# Designing a minibinder against a Campylobacter TerB family protein

The target is a TerB family tellurite resistance protein from Campylobacter, and the sequence used may be one domain of it.

Target sequence: MGFDIKCKFLSLFREFLVYHHRSLEFRAKVFAAIISAKLNPEEDDFENLYDISSEIYGSDENRKLVLIETTKEYVSRIKRKDPMTLDSLLLAIDQAIRANKNYALKIDFEHLRRLIDADEYEGLVQQRVYDFLLYEVKTYAPNR

Starting binder, 63 residues: MSKLLKEILKEMAEFWDKYGLDSDDFLDFYYKNIKSKSNEYPESPQELGEIFKEFKKYVLENQ

Predicted complex (target, then binder):
């Protein structure tokens, strides 16, 4: 393959990947909903998310970093009220699952529990978000 | 511009739509089953097509 053809291949393939990676964005929304539900999200929450991302993506560092940065962006927007809210994010999650029920299978509740703060006050709303997601999966997850 | 690449990407998009998948599912497969050979991304349309064939087989066998 000549240099011009290789450059065109990589450009088109990367564009295809970006256009078709909506389930990574879905995962980021789910993690952001749990993290932003804390009164005081901290850097430790994103360190835990990096460990979780390694369980999801293995050695694919690009997707780990995209997941972390996308999650941080959503959390930041919710905390700034720009004009994203936790409720609007939960609605977007519901709409995504209804449009593609395979997304319900991408929610891992062991991962989510690791992000819920043991402190009762920090974790109160996180538990409510967790329960909402359990209902979504129970309701919409595809049967075998 | 390679006709082969456009055909492969079109086929991938159609397969995604049919089975409720996306490129994240494809890359999950690639990194778990093929990446042990230290490749980051496919480097040619032919290589991409070969990986996509294996991914289709995997998806159909796990229905």
């Amino acid at each position: 393959m000549g240099f011009d053809i290789k450059c065109k291949f990589l450009s088109l393939f990367r564009e295809f990947l970006v256009y078709h990676h909506r389930s990574l964005e879905f995962r980021a929304k789910v993690f952001a909903a749990i993290i932003s539900a804390k009164l005081n999200p901290e850097e430790d929450d994103f360190e835990n998310l990096y460990d979780i991302s390694s369980e999801i993506y293995g050695s694919d560092e690009n997707r780990k970093l995209v997941l972390i940065e996308t999650t941080k962006e959503y959390v930041s927007r919710i905390k700034r009220k720009d004009p994203m809210t936790l409720d609007s994010l939960l609605l977007a999650i519901d709409q995504a699952i209804r449009a593609n029920k395979n997304y319900a299978l991408k929610i891992d509740f062991e991962h989510l529990r690791r992000l819920i703060d043991a402190d009762e006050y920090e974790g109160l709303v996180q538990q409510r978000v967790y329960d909402f997601l359990l209902y979504e999966v129970k309701t919409y997850a595809p049967n075998r | 511009m390679s006709k082969l690449l456009k055909e492969i990407l079109k086929e991938m998009a159609e397969f995604w739509d049919k089975y409720g998948l996306d490129s994240d599912d494809f890359l999950d497969f690639y990194y778990k089953n093929i990446k042990s050979k230290s490749n980051e991304y496919p480097e040619s349309p032919q290589e991409l097509g070969e990986i996509f064939k294996e991914f289709k087989k995997y998806v159909l066998e796990n229905q």

Structures and outcomes alike are computed here, not measured, so every statement about binding is a prediction.

## Helix 2 and the loop after it

Step 1 makes two replacements in the binder, D24S and K35H. D24, near the start of helix 2, forms salt bridges with the target's R27 and R63 and a hydrogen bond with its S23, while its backbone bonds to R63. K35, in the following loop, has no lasting contact. The complex carrying both replacements is predicted to be looser than the baseline, which stays in place. Neither new side chain settles into a reliable position in the model. A likely factor is that serine has no charge to offer the two arginines, though the pair was only tested together.

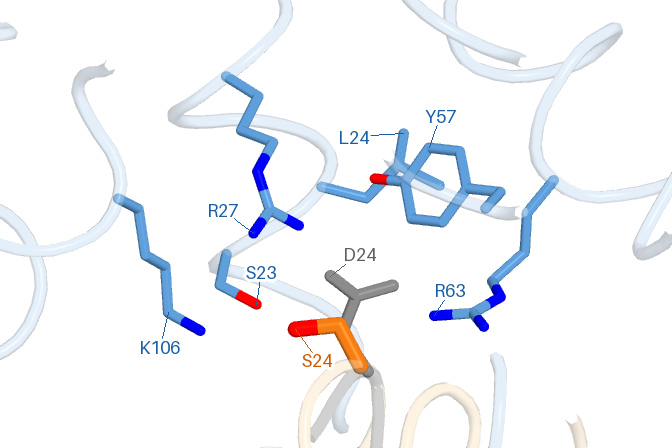
D24S, laid onto the earlier design's pose, with the old side chain in gray, the new one in orange and target residues including S23, R27 and R63 in blue. Only one of the repeated predictions is pictured each time, with dashes for its possible hydrogen bonds; a bond that most other predictions lack is treated as absent in the text.

Step 2 combines S23Y with P42L. The binder's S23 opens helix 2, packing against the target's L17 and H20. Its side chain hydrogen-bonds to the backbone of H20, and the two backbones also bond to each other. P42, in the loop before helix 3, packs against F13. Computed scoring places this version below the baseline, which is kept. The model gives no dependable placement for either new residue. Tyrosine is much larger than serine, so crowding beside H20 is a plausible cause, but P42L may contribute.

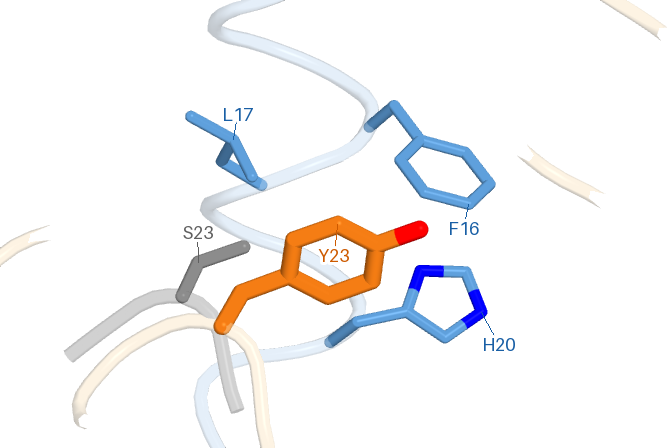
S23Y beside the target's F16, L17 and H20.

Step 3 pairs L27V with E43D. L27, in helix 2, packs against the target's L17 and R63; E43, in the loop before helix 3, only grazes M1 and F9. Against the target, the double replacement is predicted to perform worse than the baseline, which remains. Both new side chains are poorly placed in the model. Each is shorter than the one it replaces, and valine probably covers less of L17, but the two effects can't be separated.

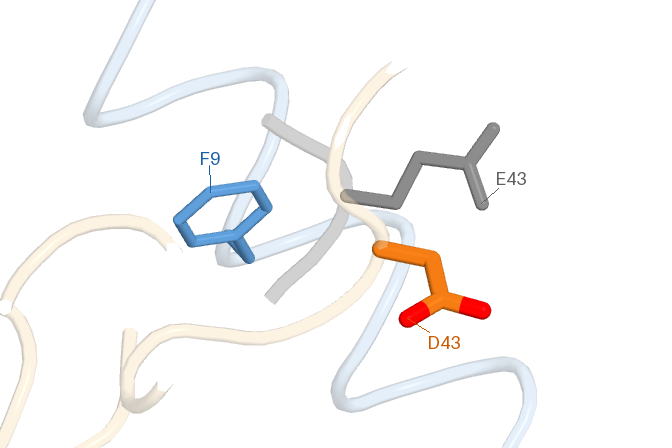
E43D, laid onto the earlier design's pose, near the target's F9.

## Helix 1 and the surfaces beside it

Step 4 brings A13R and P45M. A13, in helix 1, lightly touches the target's F16 and H20, and P45, at helix 3, packs against F9. With both replacements the binder is expected to bind about as well as before, and the baseline is unchanged. R13 still brushes H20, and M45 still packs against F9. One nonpolar side chain standing in for another may explain why the contact with F9 survives.

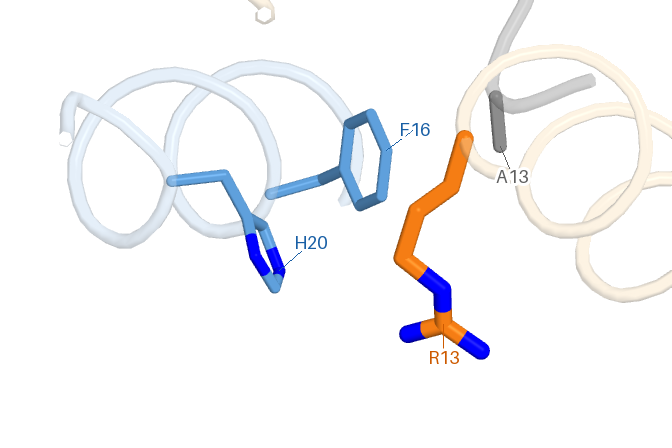
A13R near the target's F16 and H20.

Step 5 makes the replacements L9F and Y41L. L9, in helix 1, packs against the target's F16. Y41, in the loop before helix 3, packs against F13 and L17. The complex with both is predicted to be tighter than the baseline, and this binder becomes the new baseline. The binder's F9 now reaches the target's L12, F13 and F16, while L41 keeps F13 and L17 and adds R14. A larger aromatic side chain at position 9 probably suits this greasy, ring-rich surface, though the gain belongs to the pair.

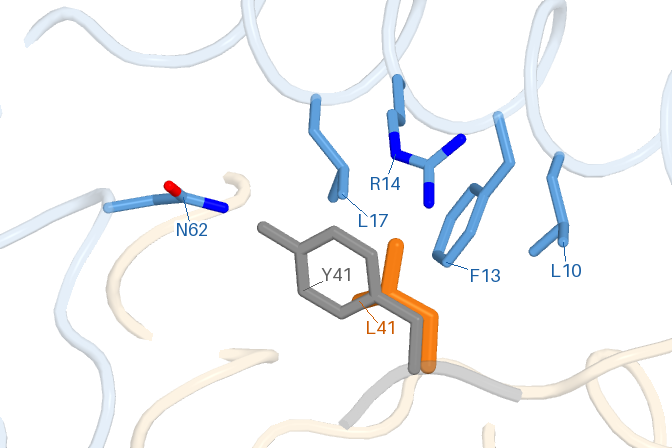
Y41L among the target's L10, F13, R14, L17 and N62.

Step 6 turns to M12F and S23E. M12 packs against the target's F16 from helix 1. The binder's S23 still holds its place against L17 and H20, with its side chain and backbone both bonded to H20. Scoring puts the new version below the baseline in the prediction, so it is not carried forward. F12 keeps the contact with F16. E23 keeps the backbone bond with H20, but its side chain leaves L17 and H20 and bonds instead to the backbone of the target's R22, S23 and L24. Nearby, the binder's D22 loses its packing on H20. A longer, charged side chain probably fits poorly in serine's place, although M12F was changed too.

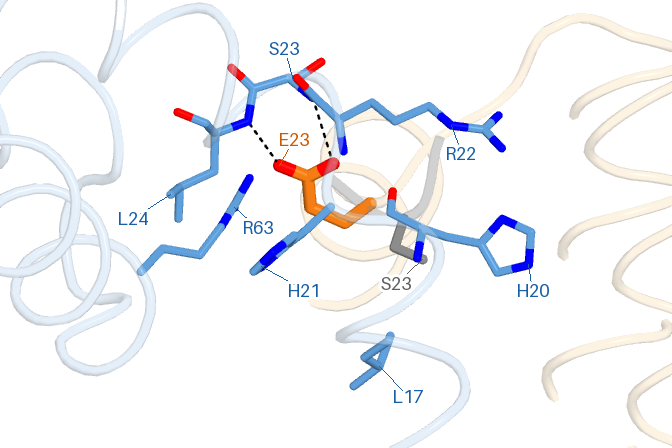
S23E with the target's L17, H20, H21, R22, S23, L24 and R63.

## From the ends of helix 1 to helix 3

Step 7 combines L5V and W16P, both in helix 1. L5 packs against the target's F9 and L12, and W16 packs against H20. Against the target, this form is predicted to perform much worse than the baseline, which stands. Neither new residue has a trustworthy position. Proline tends to disrupt helices, which is a likely reason for so large a drop, but L5V can't be cleared of a share.

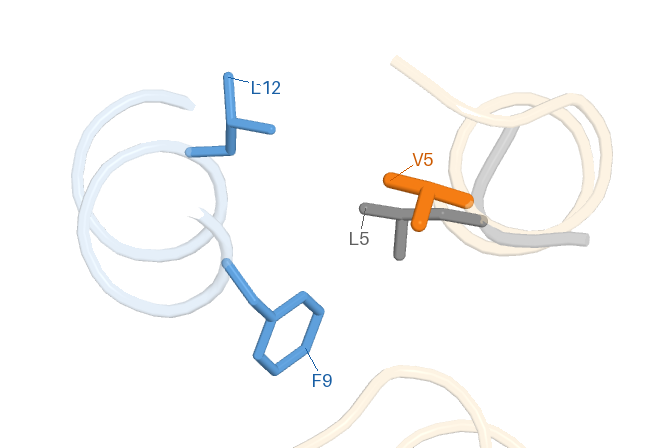
L5V facing the target's F9 and L12.

Step 8 introduces Y31K and L41Y, the second restoring the starting tyrosine. Y31, in helix 2, packs against the target's D60; L41 packs against F13, R14 and L17. The binder is now expected to bind less readily, and the baseline is kept. Yet K31 forms a salt bridge with D60, and Y41 holds all of L41's contacts and adds L10. The only listed loss is D22's packing on H20, so the contacts do not really explain the result.

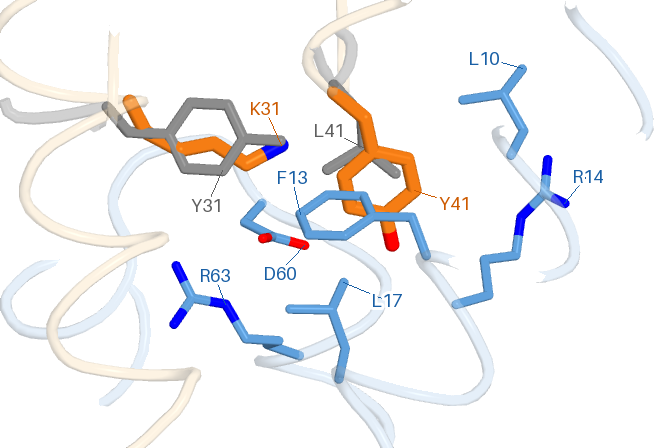
L41Y and Y31K with the target's L10, F13, R14, L17, D60 and R63.

Step 9 makes D25N and L48A. D25, in helix 2, forms a salt bridge with the target's K106, and L48, in helix 3, packs against F9 and F13. The complex is predicted to be far looser than the baseline, which remains. The model finds no secure placement for N25 or A48. Asparagine lacks the charge that pairs with K106, and alanine offers less nonpolar surface; either or both could matter.

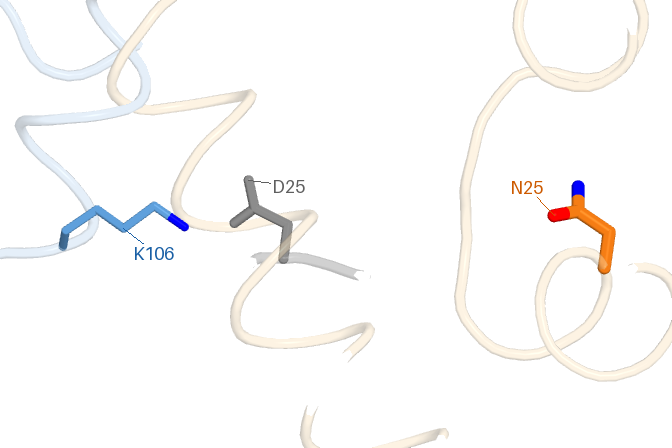
D25N, laid onto the earlier design's pose, near the target's K106.

Step 10 is a single replacement, L5Y. As before, L5 packs against the target's F9 and L12. Computed scoring places L5Y level with the baseline, which does not change. Y5 packs against the same two residues. The binder's F9 gains contact with the target's F9, while D22 loses its packing on H20. Tyrosine's ring probably supplies enough nonpolar surface to stand in for leucine here.

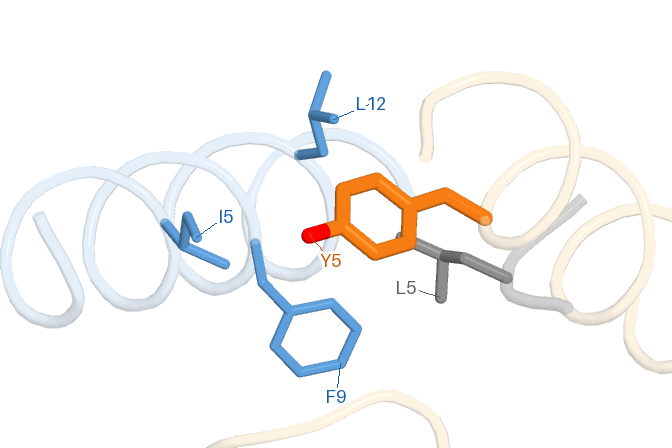
L5Y with the target's I5, F9 and L12.

## The loops and the first turn of helix 2

Step 11 replaces only K37, giving K37D. K37 lies in the loop between helices 2 and 3 and has no steady contact with the target. In the prediction, the K37D form performs better against the target than the baseline, and it takes over as the new one. D37 merely grazes S59. That faint touch hardly accounts for the improvement, so the cause stays open.

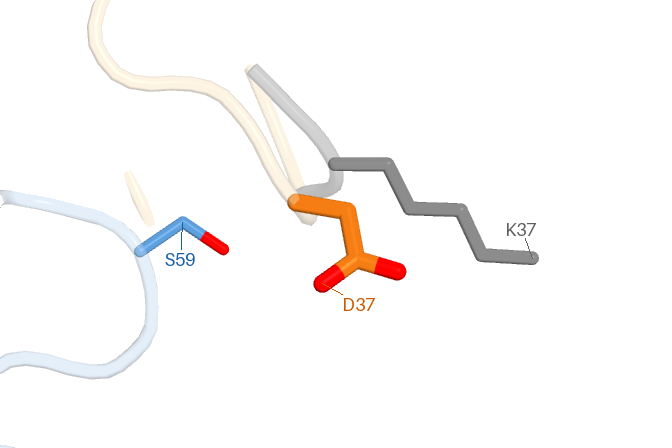
K37D near the target's S59.

Step 12 is S23I alone. The serine packs against the target's L17 and H20 and hydrogen-bonds to H20 through both side chain and backbone. The binder is now predicted to bind far less readily, and the baseline holds. I23 packs against F16, L17, H20 and H21, but both kinds of hydrogen bond to H20 are gone. W16, D22 and L27 each lose a contact as well. Isoleucine's side chain cannot hydrogen-bond, and the extra packing apparently does not make up for that.

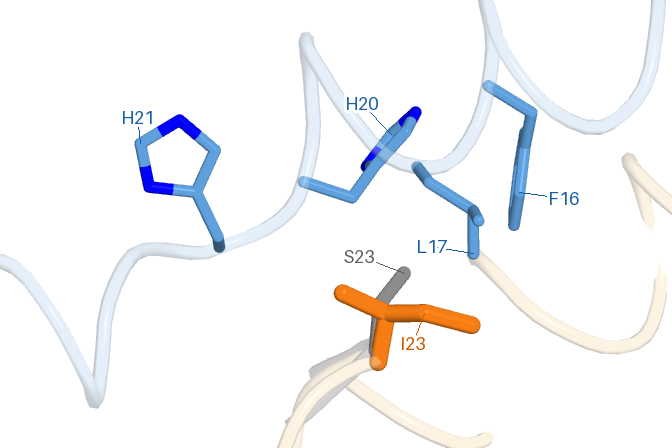
S23I with the target's F16, L17, H20 and H21.

Step 13 is M1L, at the binder's first residue, where M1 packs against the target's L12. The complex is likely no different in strength from the baseline, by prediction, and the baseline stays. L1 packs against I5, F9 and L12. Both side chains are nonpolar, which may be all this spot asks for.

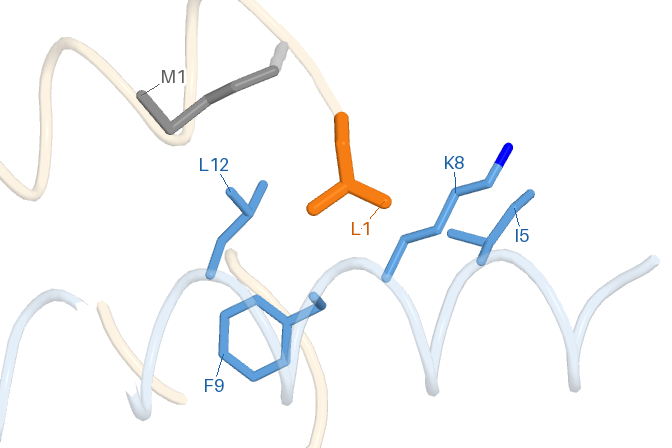
M1L beside the target's I5, K8, F9 and L12.

Step 14 couples D22Q with S38H. D22, in the loop before helix 2, packs against the target's H20, H21 and S23, and its side chain hydrogen-bonds to S23 and to the backbone of R22 and S23. S38, in the next loop, only skims S59. Scoring predicts a result far below the baseline, which is retained. Neither replacement has a settled position. Glutamine is longer and uncharged, so it may not reproduce the aspartate's bonds, but S38H came with it.

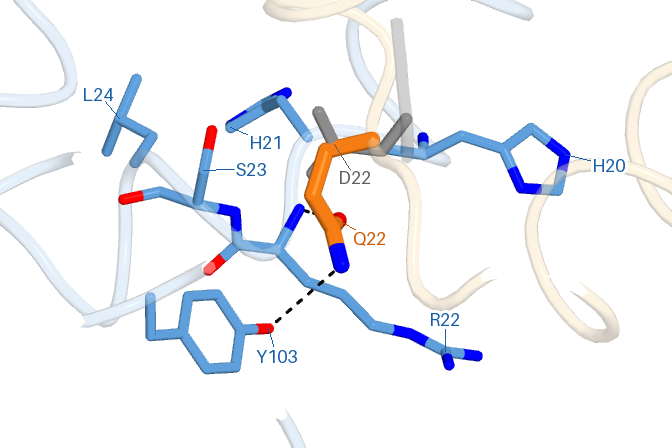
D22Q near the target's H20, H21, R22, S23, L24 and Y103.

## Around H20 and S59

Step 15 makes W16F and E54M. W16 packs against the target's F16 and H20, and E54, in helix 3, has no steady contact. Against the target, this pair is predicted to perform better than the baseline, and it is carried forward. The binder's F16 keeps both of tryptophan's contacts, M54 still touches nothing steadily, and S23's side chain gains a hydrogen bond to the backbone of L17. A smaller aromatic ring seems sufficient here, though the gain can't be assigned to one replacement.

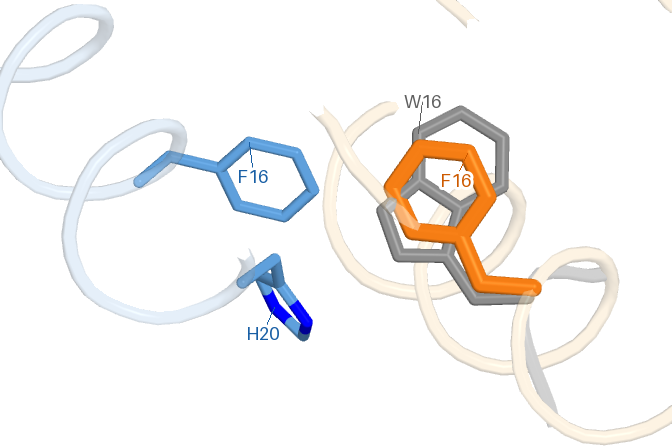
W16F against the target's F16 and H20.

Step 16 is S38G alone, in the loop where S38 barely meets the target's S59. The binder is now expected to bind more readily, and it becomes the baseline. The backbones of G38 and S36 both hydrogen-bond to S59, and the binder's F26 packs against F13. With no side chain, glycine may let the loop come closer.

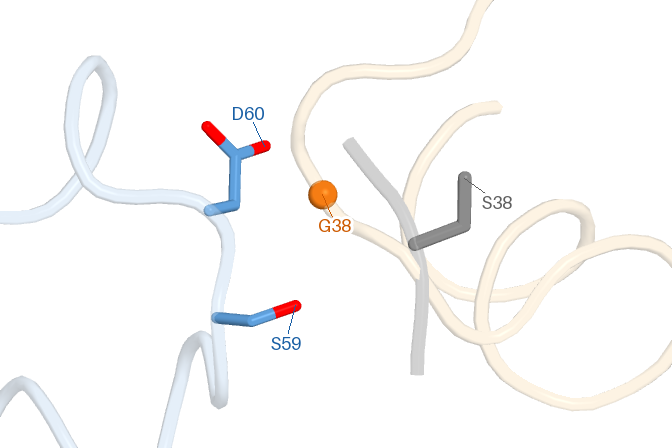
S38G with the old binder laid onto the new pose, near the target's S59 and D60.

Step 17 pairs L27Q with G38S, which brings serine back. L27 packs against the target's L17 and R63; G38 bonds to S59 through its backbone. The resulting complex is predicted to be much looser than the baseline, which is kept. Q27 still packs against L17 and R63, while S38 packs against D60 instead of bonding to S59. S36 loses its bond to S59, D24 its salt bridge with K106, and L41 its contact with L17. A polar side chain probably suits L17 less well, but the loop changed at the same time.

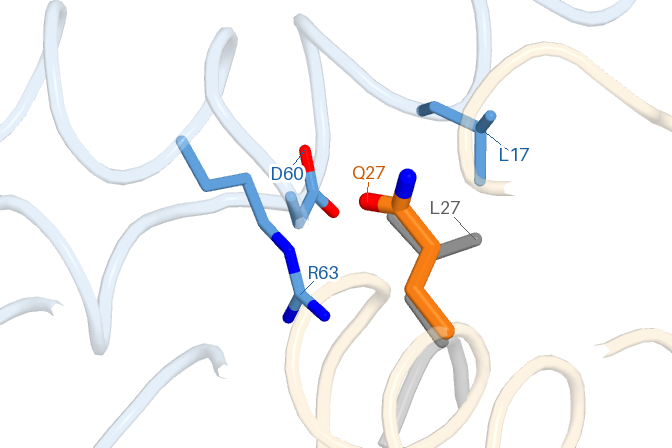
L27Q with the target's L17, D60 and R63.

Step 18 makes F9L and S23A. The binder's F9 packs against the target's L12, F13 and F16. S23 packs against L17 and H20, its side chain bonds to the backbone of both, and its own backbone bonds to H20. Predicted scoring places this version below the baseline, so it is not adopted. L9 loses L12. A23 keeps the packing and the backbone bond but has no side-chain hydrogen bonds, and D24 loses its salt bridge with K106. Both positions give up contacts, a reasonable but unseparated explanation.

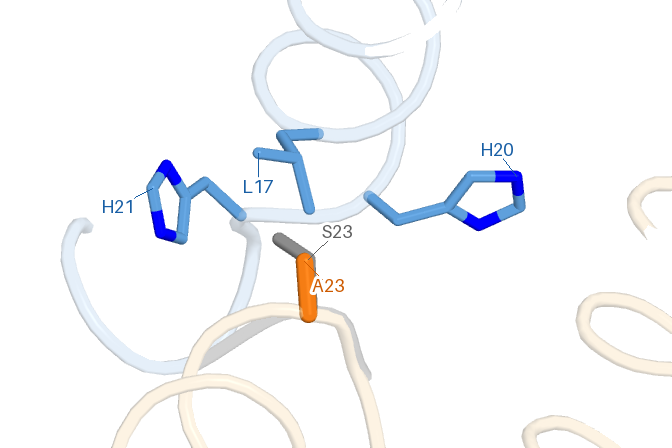
S23A with the target's L17, H20 and H21.

The overall best is therefore the binder from step 16, carrying L9F, W16F, K37D, S38G, Y41L and E54M. It is predicted to bind far better than the starting design.

Final binder: MSKLLKEIFKEMAEFFDKYGLDSDDFLDFYYKNIKSDGNELPESPQELGEIFKMFKKYVLENQ

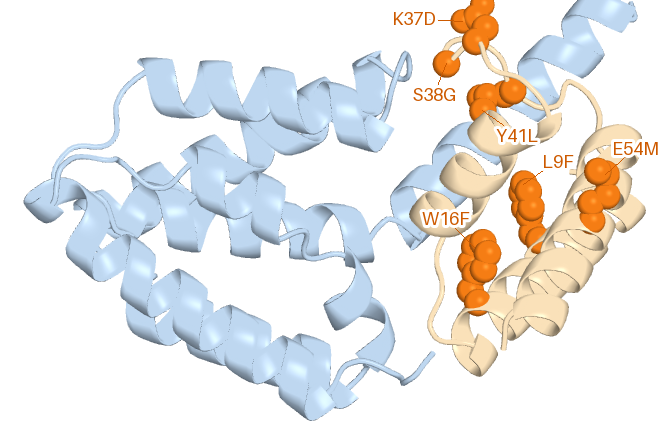
The whole final complex, with the target in pale blue, the binder in pale orange and the side chains that differ from the start as orange spheres.

## What this target wants from a binder

The predictions favor a nonpolar face on helix 1, set against the target's F9, L12, F13, F16 and H20. Positions 1 and 5 tolerate a change of nonpolar or aromatic side chain. Phenylalanine at 9 and 16 belongs to the best design, though each arrived with a partner. Proline at 16 is best avoided, as it came with a large predicted loss.

Position 23 gives the most consistent lesson: keep serine. Tyrosine, glutamate, isoleucine and alanine all accompany worse predictions, and isoleucine does so alone. A small side chain that can hydrogen-bond seems to suit the site beside L17 and H20.

Around it, the predictions favor keeping aspartates at 22, 24 and 25, where they meet the target's S23, R63 and K106. Leucines at 27 and 48 also look worth keeping. The evidence for all five comes from paired replacements, so it is suggestive rather than isolated.

Near S59, glycine at 38 is favored on its own, apparently through backbone bonding. Aspartate at 37 is favored too, for reasons the contacts don't reveal. Leucine at 41 is part of the best design, but its own contribution remains uncertain.